A surface that mixes greasy and charged side chains sets a binder two competing tasks: covering the nonpolar groups closely without stranding a charge away from water or a partner. The largely helical site studied here, on an N-acetylmuramoyl-L-alanine amidase from Enterobacteriaceae, was of this kind, and the binder was a nanobody. All structures and effects on binding were a prediction model's estimates, presumably reasonable but never measured.

The target sequence, possibly a single domain of the enzyme, was: MNAHWSSKKSNFFRKNIKLLTKYLFFESQGIPDKVDIVSRLKTYGYSISGVETDDGYKALVRAFQLHFRQKNYDGIMDAETAAILYALLEKYFPGK

The starting nanobody, numbered sequentially rather than by an antibody scheme, was: QVQLQESGGGLVQAGGSLRLSCAASGGTSSIEAMAWFRQAPGKAREFAAGIDLDFDKTDYEDSVKGRFTISRDNAKNTMYLQMNSLKPEDTAVYYCAAATISTSEGGEYLGISKYWGKGTQVTVSS

Predicted starting complex, target first:
């Protein structure tokens, strides 16, 4: 995957006011419930099989982070990870 | 590291106007977006207005659209919130916030850093 994929990531992350405001909101108020987060990951296209266990949920979160937060893919849903997820959904899956 | 200082809050009658300022200092060239949040008594802190510092693109929470205007002065590293037609429900502590999104030259996401001011009280009496 060449410069084209790199440009798509660059465009989403650069100067994204929605990403920044969601991050600040989740830092101050807490992230959505696990049920909501799993629903959002399913909407984005991830398989949610196995999320009933802590290990399965951690693996799902890590898979998302490996795509969108490669600096730290610890499998822990934090405010940064949630903000990226919800901003992606707002941009690419509006209304869902 | 970035420090944010709000000013311009106070007591105002319904229908009146206030202009909030947020002065940024320290490391300000790395700031890419700024926003105002507000927290009314007994409520969660909510987004009010935000601005992209490169394109001056703005975003507003629906309840303030048409009444509030966010702007900035690049020379002073200061963001403003002009609040017109104020209502009692606008009563809140208003917080200035800033964040940076770091990317590599190839566009790889590297992280977010966040900064909050101490807040300034706005009270709108009926």
């Amino acid at each position: 995957m060449n410069a084209h994929w790199s440009s798509k990531k660059s465009n989403f992350f650069r100067k994204n006011i929605k990403l920044l405001t969601k991050y600040l909101f989740f830092e101050s108020q807490g992230i959505p419930d696990k049920v909501d987060i799993v629903s959002r990951l399913k909407t984005y296209g991830y398989s949610i099989s196995g999320v009933e266990t802590d290990d399965g949920y951690k693996a799902l979160v890590r898979a998302f982070q490996l795509h969108f937060r490669q600096k730290n893919y610890d499998g822990i849903m934090d405010a940064e990870t949630a903000a990226i997820l919800y901003a992606l959904l707002e941009k690419y899956f509006p209304g869902k | 590291q970035v420090q944010l200082q709000e000013s311009g809050g106070g007591l105002v009658q319904a229908g009146g106007s206030l202009r909030l300022s947020c002065a940024a200092s320290g490391g300000t060239s790395s700031i890419e977006a700024m926003a105002w949040f507000r927290q009314a008594p007994g409520k969660a802190r909510e987004f009010a207005a935000g601005i992209d510092l490169d394109f001056d693109k703005t975003d507003y929470e629906d309840s303030v659209k048409g009444r509030f205007t966010i702007s900035r002065d690049n020379a002073k590293n200061t963001m403003y919130l002009q609040m017109n037609s104020l209502k009692p429900e606008d009563t809140a502590v208003y917080y200035c916030a800033a964040a940076t999104i770091s990317t590599s030259e190839g566009g790889e996401y590297l992280g977010i850093s966040k900064y909050w001011g101490k807040g300034t009280q706005v009270t709108v009496s009926s």

At the outset, the nanobody's framework lay against the target's Thr21, Leu24 and Phe25, its CDR2 formed salt bridges with Lys15 and Lys18, and its CDR3 stretched across Phe13, Leu20, Tyr23 and Glu80. Each mutant was built on the best design so far, the baseline, and compared with it.

Changing glycine 50 to alanine in CDR2 gave a better predicted binder. Glycine had hardly reached the target's Ile17, whereas the new methyl group rested against it, probably filling a small nonpolar gap. Nearby, the binder's Ala97 picked up the target's Leu24 and Trp116 picked up Ser28. This mutant became the baseline.

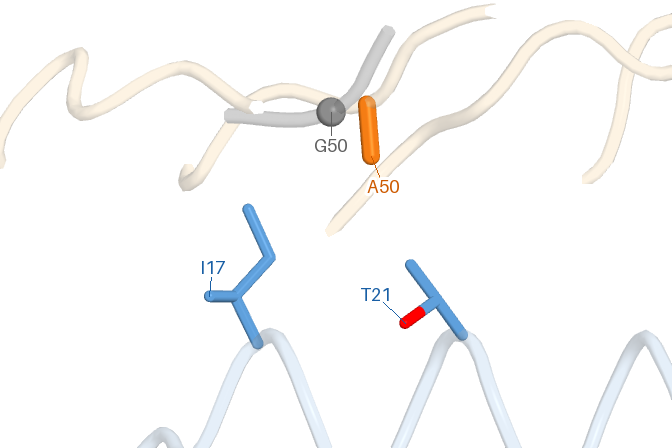
Glycine 50 to alanine beside Ile17 and Thr21, with the old side chain in gray, the new one in orange and target residues in blue. These views use one predicted model apiece and draw its polar contacts as dashes; only those that persist from model to model count as bonds in the text.

With glutamate 108 to phenylalanine in CDR3, predicted affinity was essentially unchanged. The glutamate had no persistent partner, and the ring found the target's Trp5. That contact at the edge of the site apparently added little, and the baseline stood.

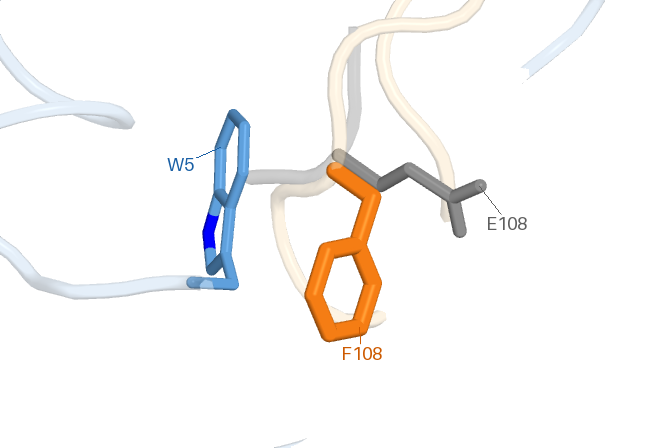
Glutamate 108 to phenylalanine, with the target's Trp5.

Tyrosine 109 to isoleucine, also in CDR3, came out far behind in the prediction. The tyrosine had lain against the target's Phe13, Glu80 and Ile84 and hydrogen-bonded to Glu80. Isoleucine has neither the ring's reach nor its hydroxyl, which may explain why the mutant could not be placed on the target with confidence. It was discarded.

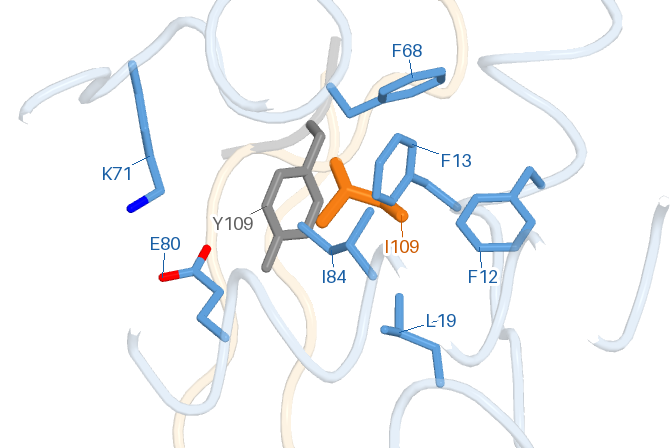
Tyrosine 109 to isoleucine, laid onto the earlier pose, near the target's Phe13, Glu80 and Ile84.

Leucine 110 to isoleucine left the design level in the prediction. The CDR3 leucine had only grazed the target's Lys71, and the mutant formed a backbone hydrogen bond to it. This brought no evident advantage, so leucine stayed.

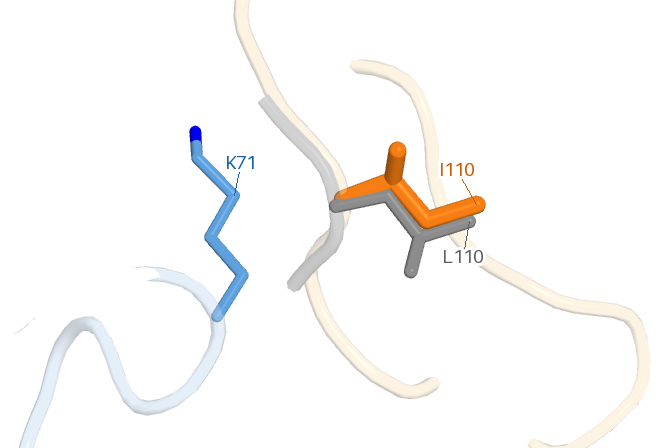
Leucine 110 to isoleucine, next to the target's Lys71.

Combining tyrosine 109 to valine, glycine 111 to leucine and isoleucine 112 to valine produced a much poorer predicted binder, with no reliable binding mode. These CDR3 changes removed the ring, added bulk near the target's Lys71 and Glu80, and shortened a side chain that had covered Leu19, Leu20 and Tyr23. Losing the tyrosine might have sufficed, but the effects could not be separated, and none of the changes was kept.

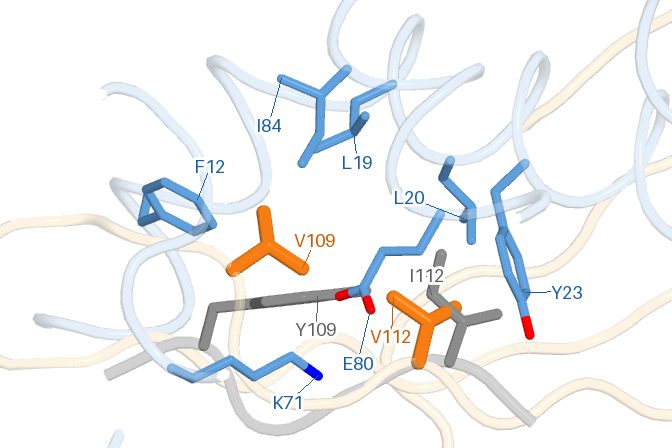
Tyrosine 109 to valine and isoleucine 112 to valine, among the target's Leu19, Leu20, Tyr23, Glu80 and Ile84.

Predicted affinity was also far lower for aspartate 59 to glutamate, alanine 99 to tryptophan and tyrosine 109 to valine. In the baseline, CDR2's Asp59 paired with the target's Lys18, and CDR3's Ala99 sat against Leu20 and Leu24. An indole may have been too large for that space, although the missing tyrosine again confounded the reading. The complex was too uncertain to show new contacts, and the baseline was retained.

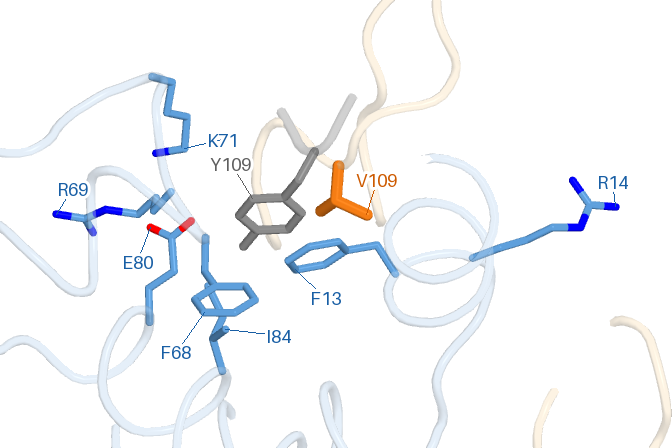
Tyrosine 109 to valine, superimposed on the earlier pose, with the target's Phe13, Arg69, Glu80 and Ile84.

A mutant carrying aspartate 52 to glutamate, alanine 99 to glycine and glycine 111 to valine fell well behind in the prediction and was dropped. It extended a CDR2 charge beside the target's Lys15 and Ile17, removed the methyl touching Leu20 and Leu24, and put a branched side chain near Glu80. Any of these could have disturbed the fit, and no trustworthy pose emerged to distinguish them.

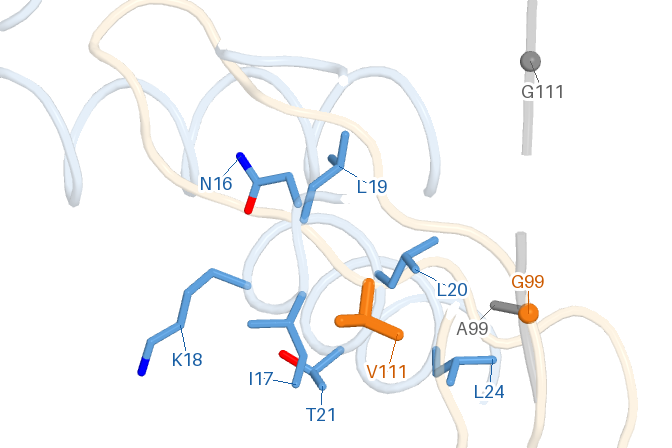
Glycine 111 to valine and alanine 99 to glycine on the earlier pose, with the target's Ile17, Leu20 and Leu24.

Glutamate 32 to tryptophan, aspartate 54 to tyrosine and alanine 99 to isoleucine together made a much poorer predicted binder. CDR1's Glu32 had only skimmed the target's Lys15 and Leu20, but CDR2's Asp54 had formed a salt bridge with Lys15. Losing that pair while enlarging all three side chains plausibly spoiled the fit. With its placement uncertain, the mutant was set aside.

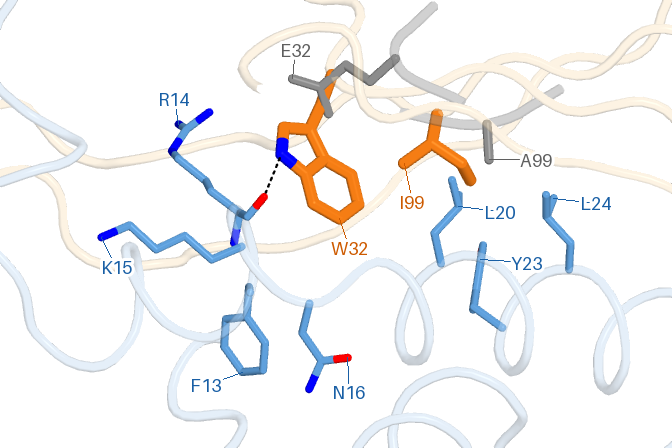
Alanine 99 to isoleucine and glutamate 32 to tryptophan, near the target's Lys15, Leu20, Tyr23 and Leu24.

For alanine 33 to valine with aspartate 52 to methionine, predicted affinity was higher. Valine kept CDR1's contact with the target's Leu20. Where the aspartate had made only glancing contact, methionine lay along Lys15, Ile17 and Leu20, and the binder's Lys57 and Asp59 also reached Ile17, although Arg45 lost Ser28 and Gln29. A flexible, uncharged chain probably suited this patch, but neither change was tested alone. Both entered the baseline.

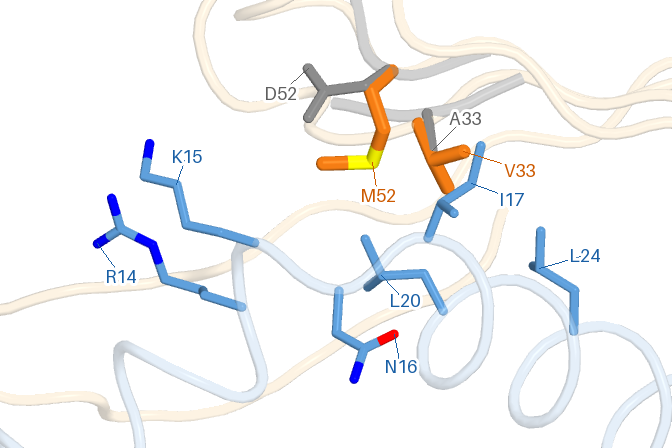
Aspartate 52 to methionine and alanine 33 to valine, around the target's Lys15, Ile17 and Leu20.

The mutant with glutamate 32 to leucine, glutamate 108 to phenylalanine and isoleucine 112 to leucine came out ahead in the prediction. Leu32 settled against the target's Phe13, Arg14 and Leu20. Leu112 added Phe13 and Leu20 to the isoleucine's contacts with Tyr23 and Glu80, while Phe108 merely brushed Ser6. Since the phenylalanine had earlier been neutral alone, fuller nonpolar cover by the leucines was the likelier cause. All three were carried forward.

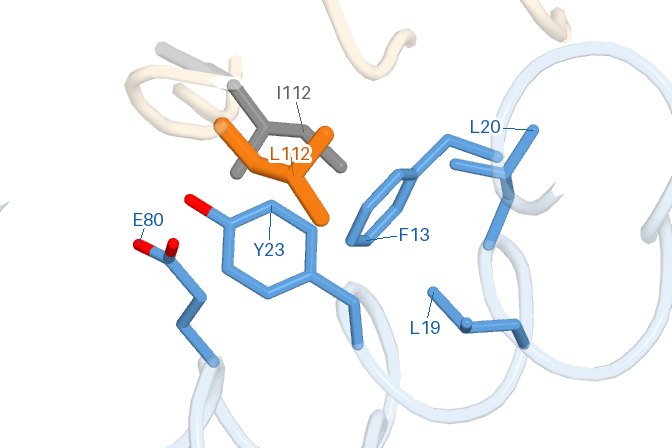
Isoleucine 112 to leucine, among the target's Phe13, Leu20, Tyr23 and Glu80.

Lysine 114 to serine in CDR3 was neither a better nor a poorer predicted binder. A hydrogen bond replaced the salt bridge to the target's Glu27, and the backbone bond to Tyr23 survived. The positive charge thus seemed dispensable, but the baseline was unaltered.

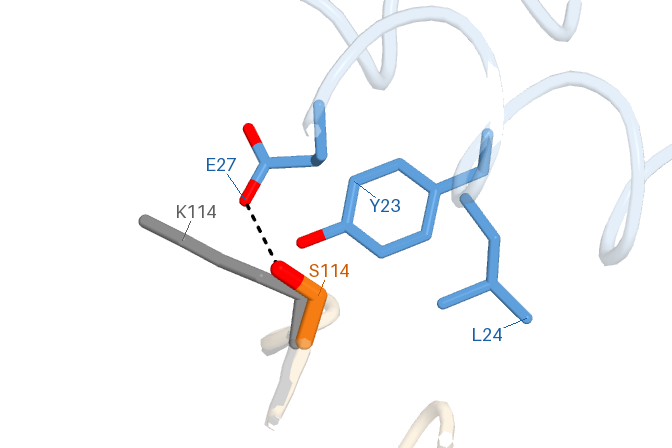
Lysine 114 to serine, facing the target's Tyr23, Leu24 and Glu27.

Leucine 110 to isoleucine, repeated on this baseline, again made no appreciable difference to predicted affinity. Both isomers only skirted the target's Lys71, suggesting little sensitivity to branching here, and leucine remained.

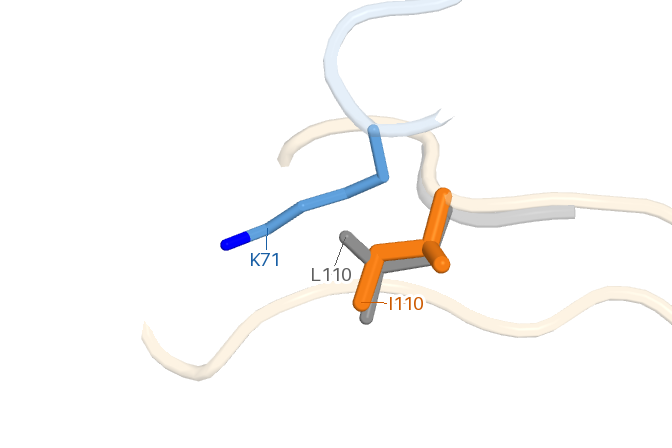
Leucine 110 to isoleucine, with the target's Lys71.

Phenylalanine 108 to leucine tied with the baseline in the prediction. Leucine touched the target's Ser6 more firmly than the ring had, yet this peripheral position again appeared tolerant. The change was not adopted.

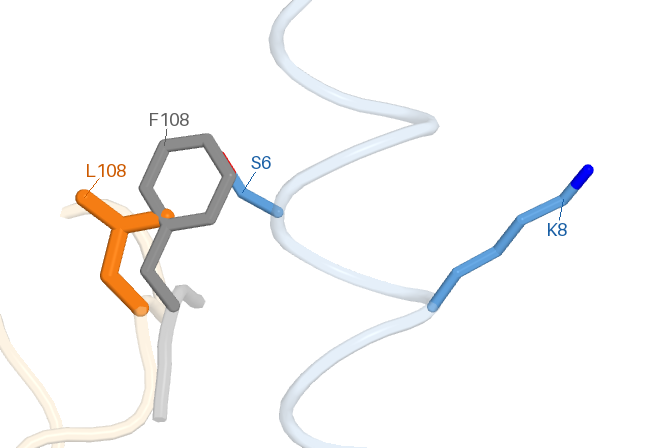
Phenylalanine 108 to leucine, near the target's Ser6 and Lys8.

Predicted affinity was much lower with threonine 103 to lysine, glycine 107 to proline and lysine 114 to isoleucine, all in CDR3. Lys103 found no stable partner where threonine had brushed the target's Ser10 and Arg14, and Pro107 met Trp5. Ile114 covered Tyr23, Leu24 and Glu27 but lost the salt bridge and the backbone bond to Tyr23. Those polar losses, or a loop stiffened by proline, may have been responsible. The mutant was rejected.

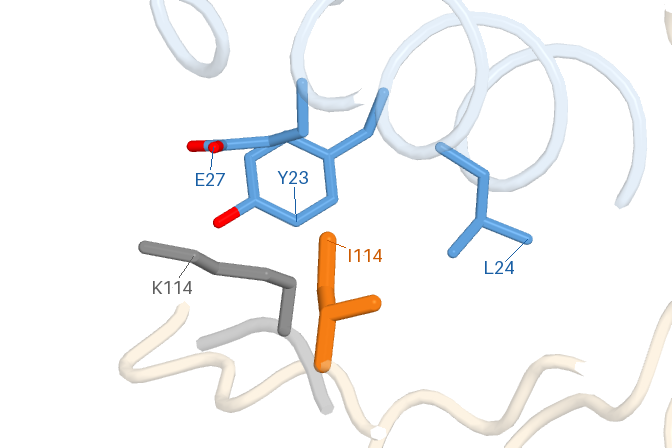
Lysine 114 to isoleucine, against the target's Tyr23, Leu24 and Glu27.

Alanine 99 to valine, glycine 111 to serine and lysine 114 to serine yielded a better predicted binder. Valine retained the target's Tyr23 and Leu24, Ser111 lay loosely near Lys71 and Glu80, and Ser114 hydrogen-bonded to Glu27. CDR3 also shifted: Ile101 gained the target's Arg14, Phe108 gained Arg69, and Tyr109 gave up Phe13 and its bond to Glu80 while gaining Lys71. As Ser114 alone had been neutral, a snugger valine or the rearranged loop may have supplied the benefit, though the contacts did not settle which. This became the baseline.

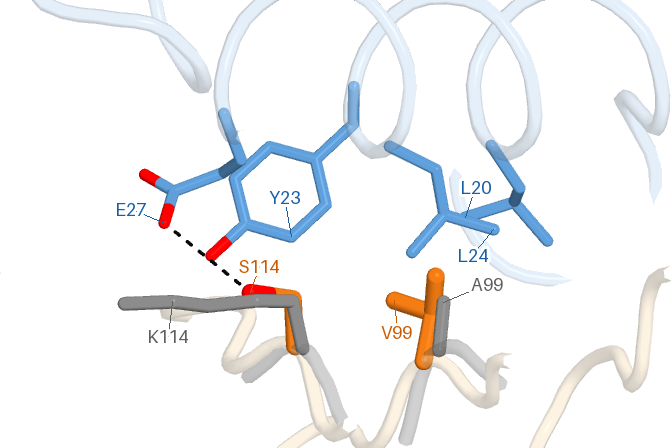
Lysine 114 to serine and alanine 99 to valine, with the target's Leu20, Tyr23, Leu24 and Glu27.

Leucine 112 to isoleucine with serine 114 to glycine came out behind in the prediction. Ile112 gained the target's Phe13 but lost Leu20 and the backbone bonds to Tyr23 and Glu80. Gly114 formed neither of serine's hydrogen bonds, to Tyr23 and Glu27. Together they probably loosened this end of CDR3, and the baseline held.

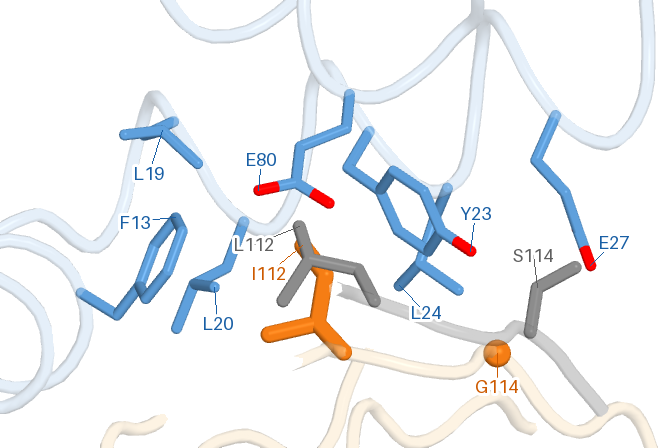
Leucine 112 to isoleucine and serine 114 to glycine, near the target's Phe13, Leu20, Tyr23, Glu27 and Glu80.

The best design overall therefore carried Leu32, Val33, Ala50, Met52, Val99, Phe108, Ser111, Leu112 and Ser114. It was a far better predicted binder than the starting nanobody, with a confidently modelled interface.

Its sequence was: QVQLQESGGGLVQAGGSLRLSCAASGGTSSILVMAWFRQAPGKAREFAAAIMLDFDKTDYEDSVKGRFTISRDNAKNTMYLQMNSLKPEDTAVYYCAAVTISTSEGGFYLSLSSYWGKGTQVTVSS

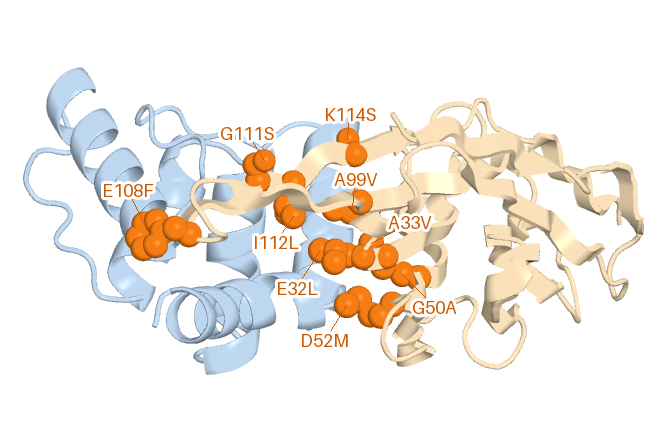
The final complex, with the target in pale blue, the binder in pale orange and side chains that differ from the start as orange spheres.

The predictions favored small to medium nonpolar side chains over the target's Ile17, Leu20, Tyr23 and Leu24: alanine at binder position 50, methionine at 52, valine at 33 and 99, and leucine at 32 and 112. Of these, only Ala50 was shown to help on its own. The framework's Phe37, Phe47 and Trp116 completed the cover over the target's Thr21, Leu24 and Phe25. Around this core, the preferred design kept binder Asp59 paired with the target's Lys18, a polar residue at 114 facing Glu27, and backbone hydrogen bonds from 112 and 114 to Tyr23. Binder position 109 favored tyrosine, which finally lay against the target's Arg69, Lys71 and Tyr73, so its ring may have mattered more than its initial bond to Glu80. Positions 108 and 110 tolerated the substitutions tried.

The clearest thing to avoid was an aliphatic replacement for Tyr109. More tentatively, because they appeared only in combinations, the predictions disfavored tryptophan at 32, glutamate at 52, tryptophan, isoleucine or glycine at 99, branched nonpolar residues at 111, and residues at 114 unable to hydrogen-bond to the target's Glu27.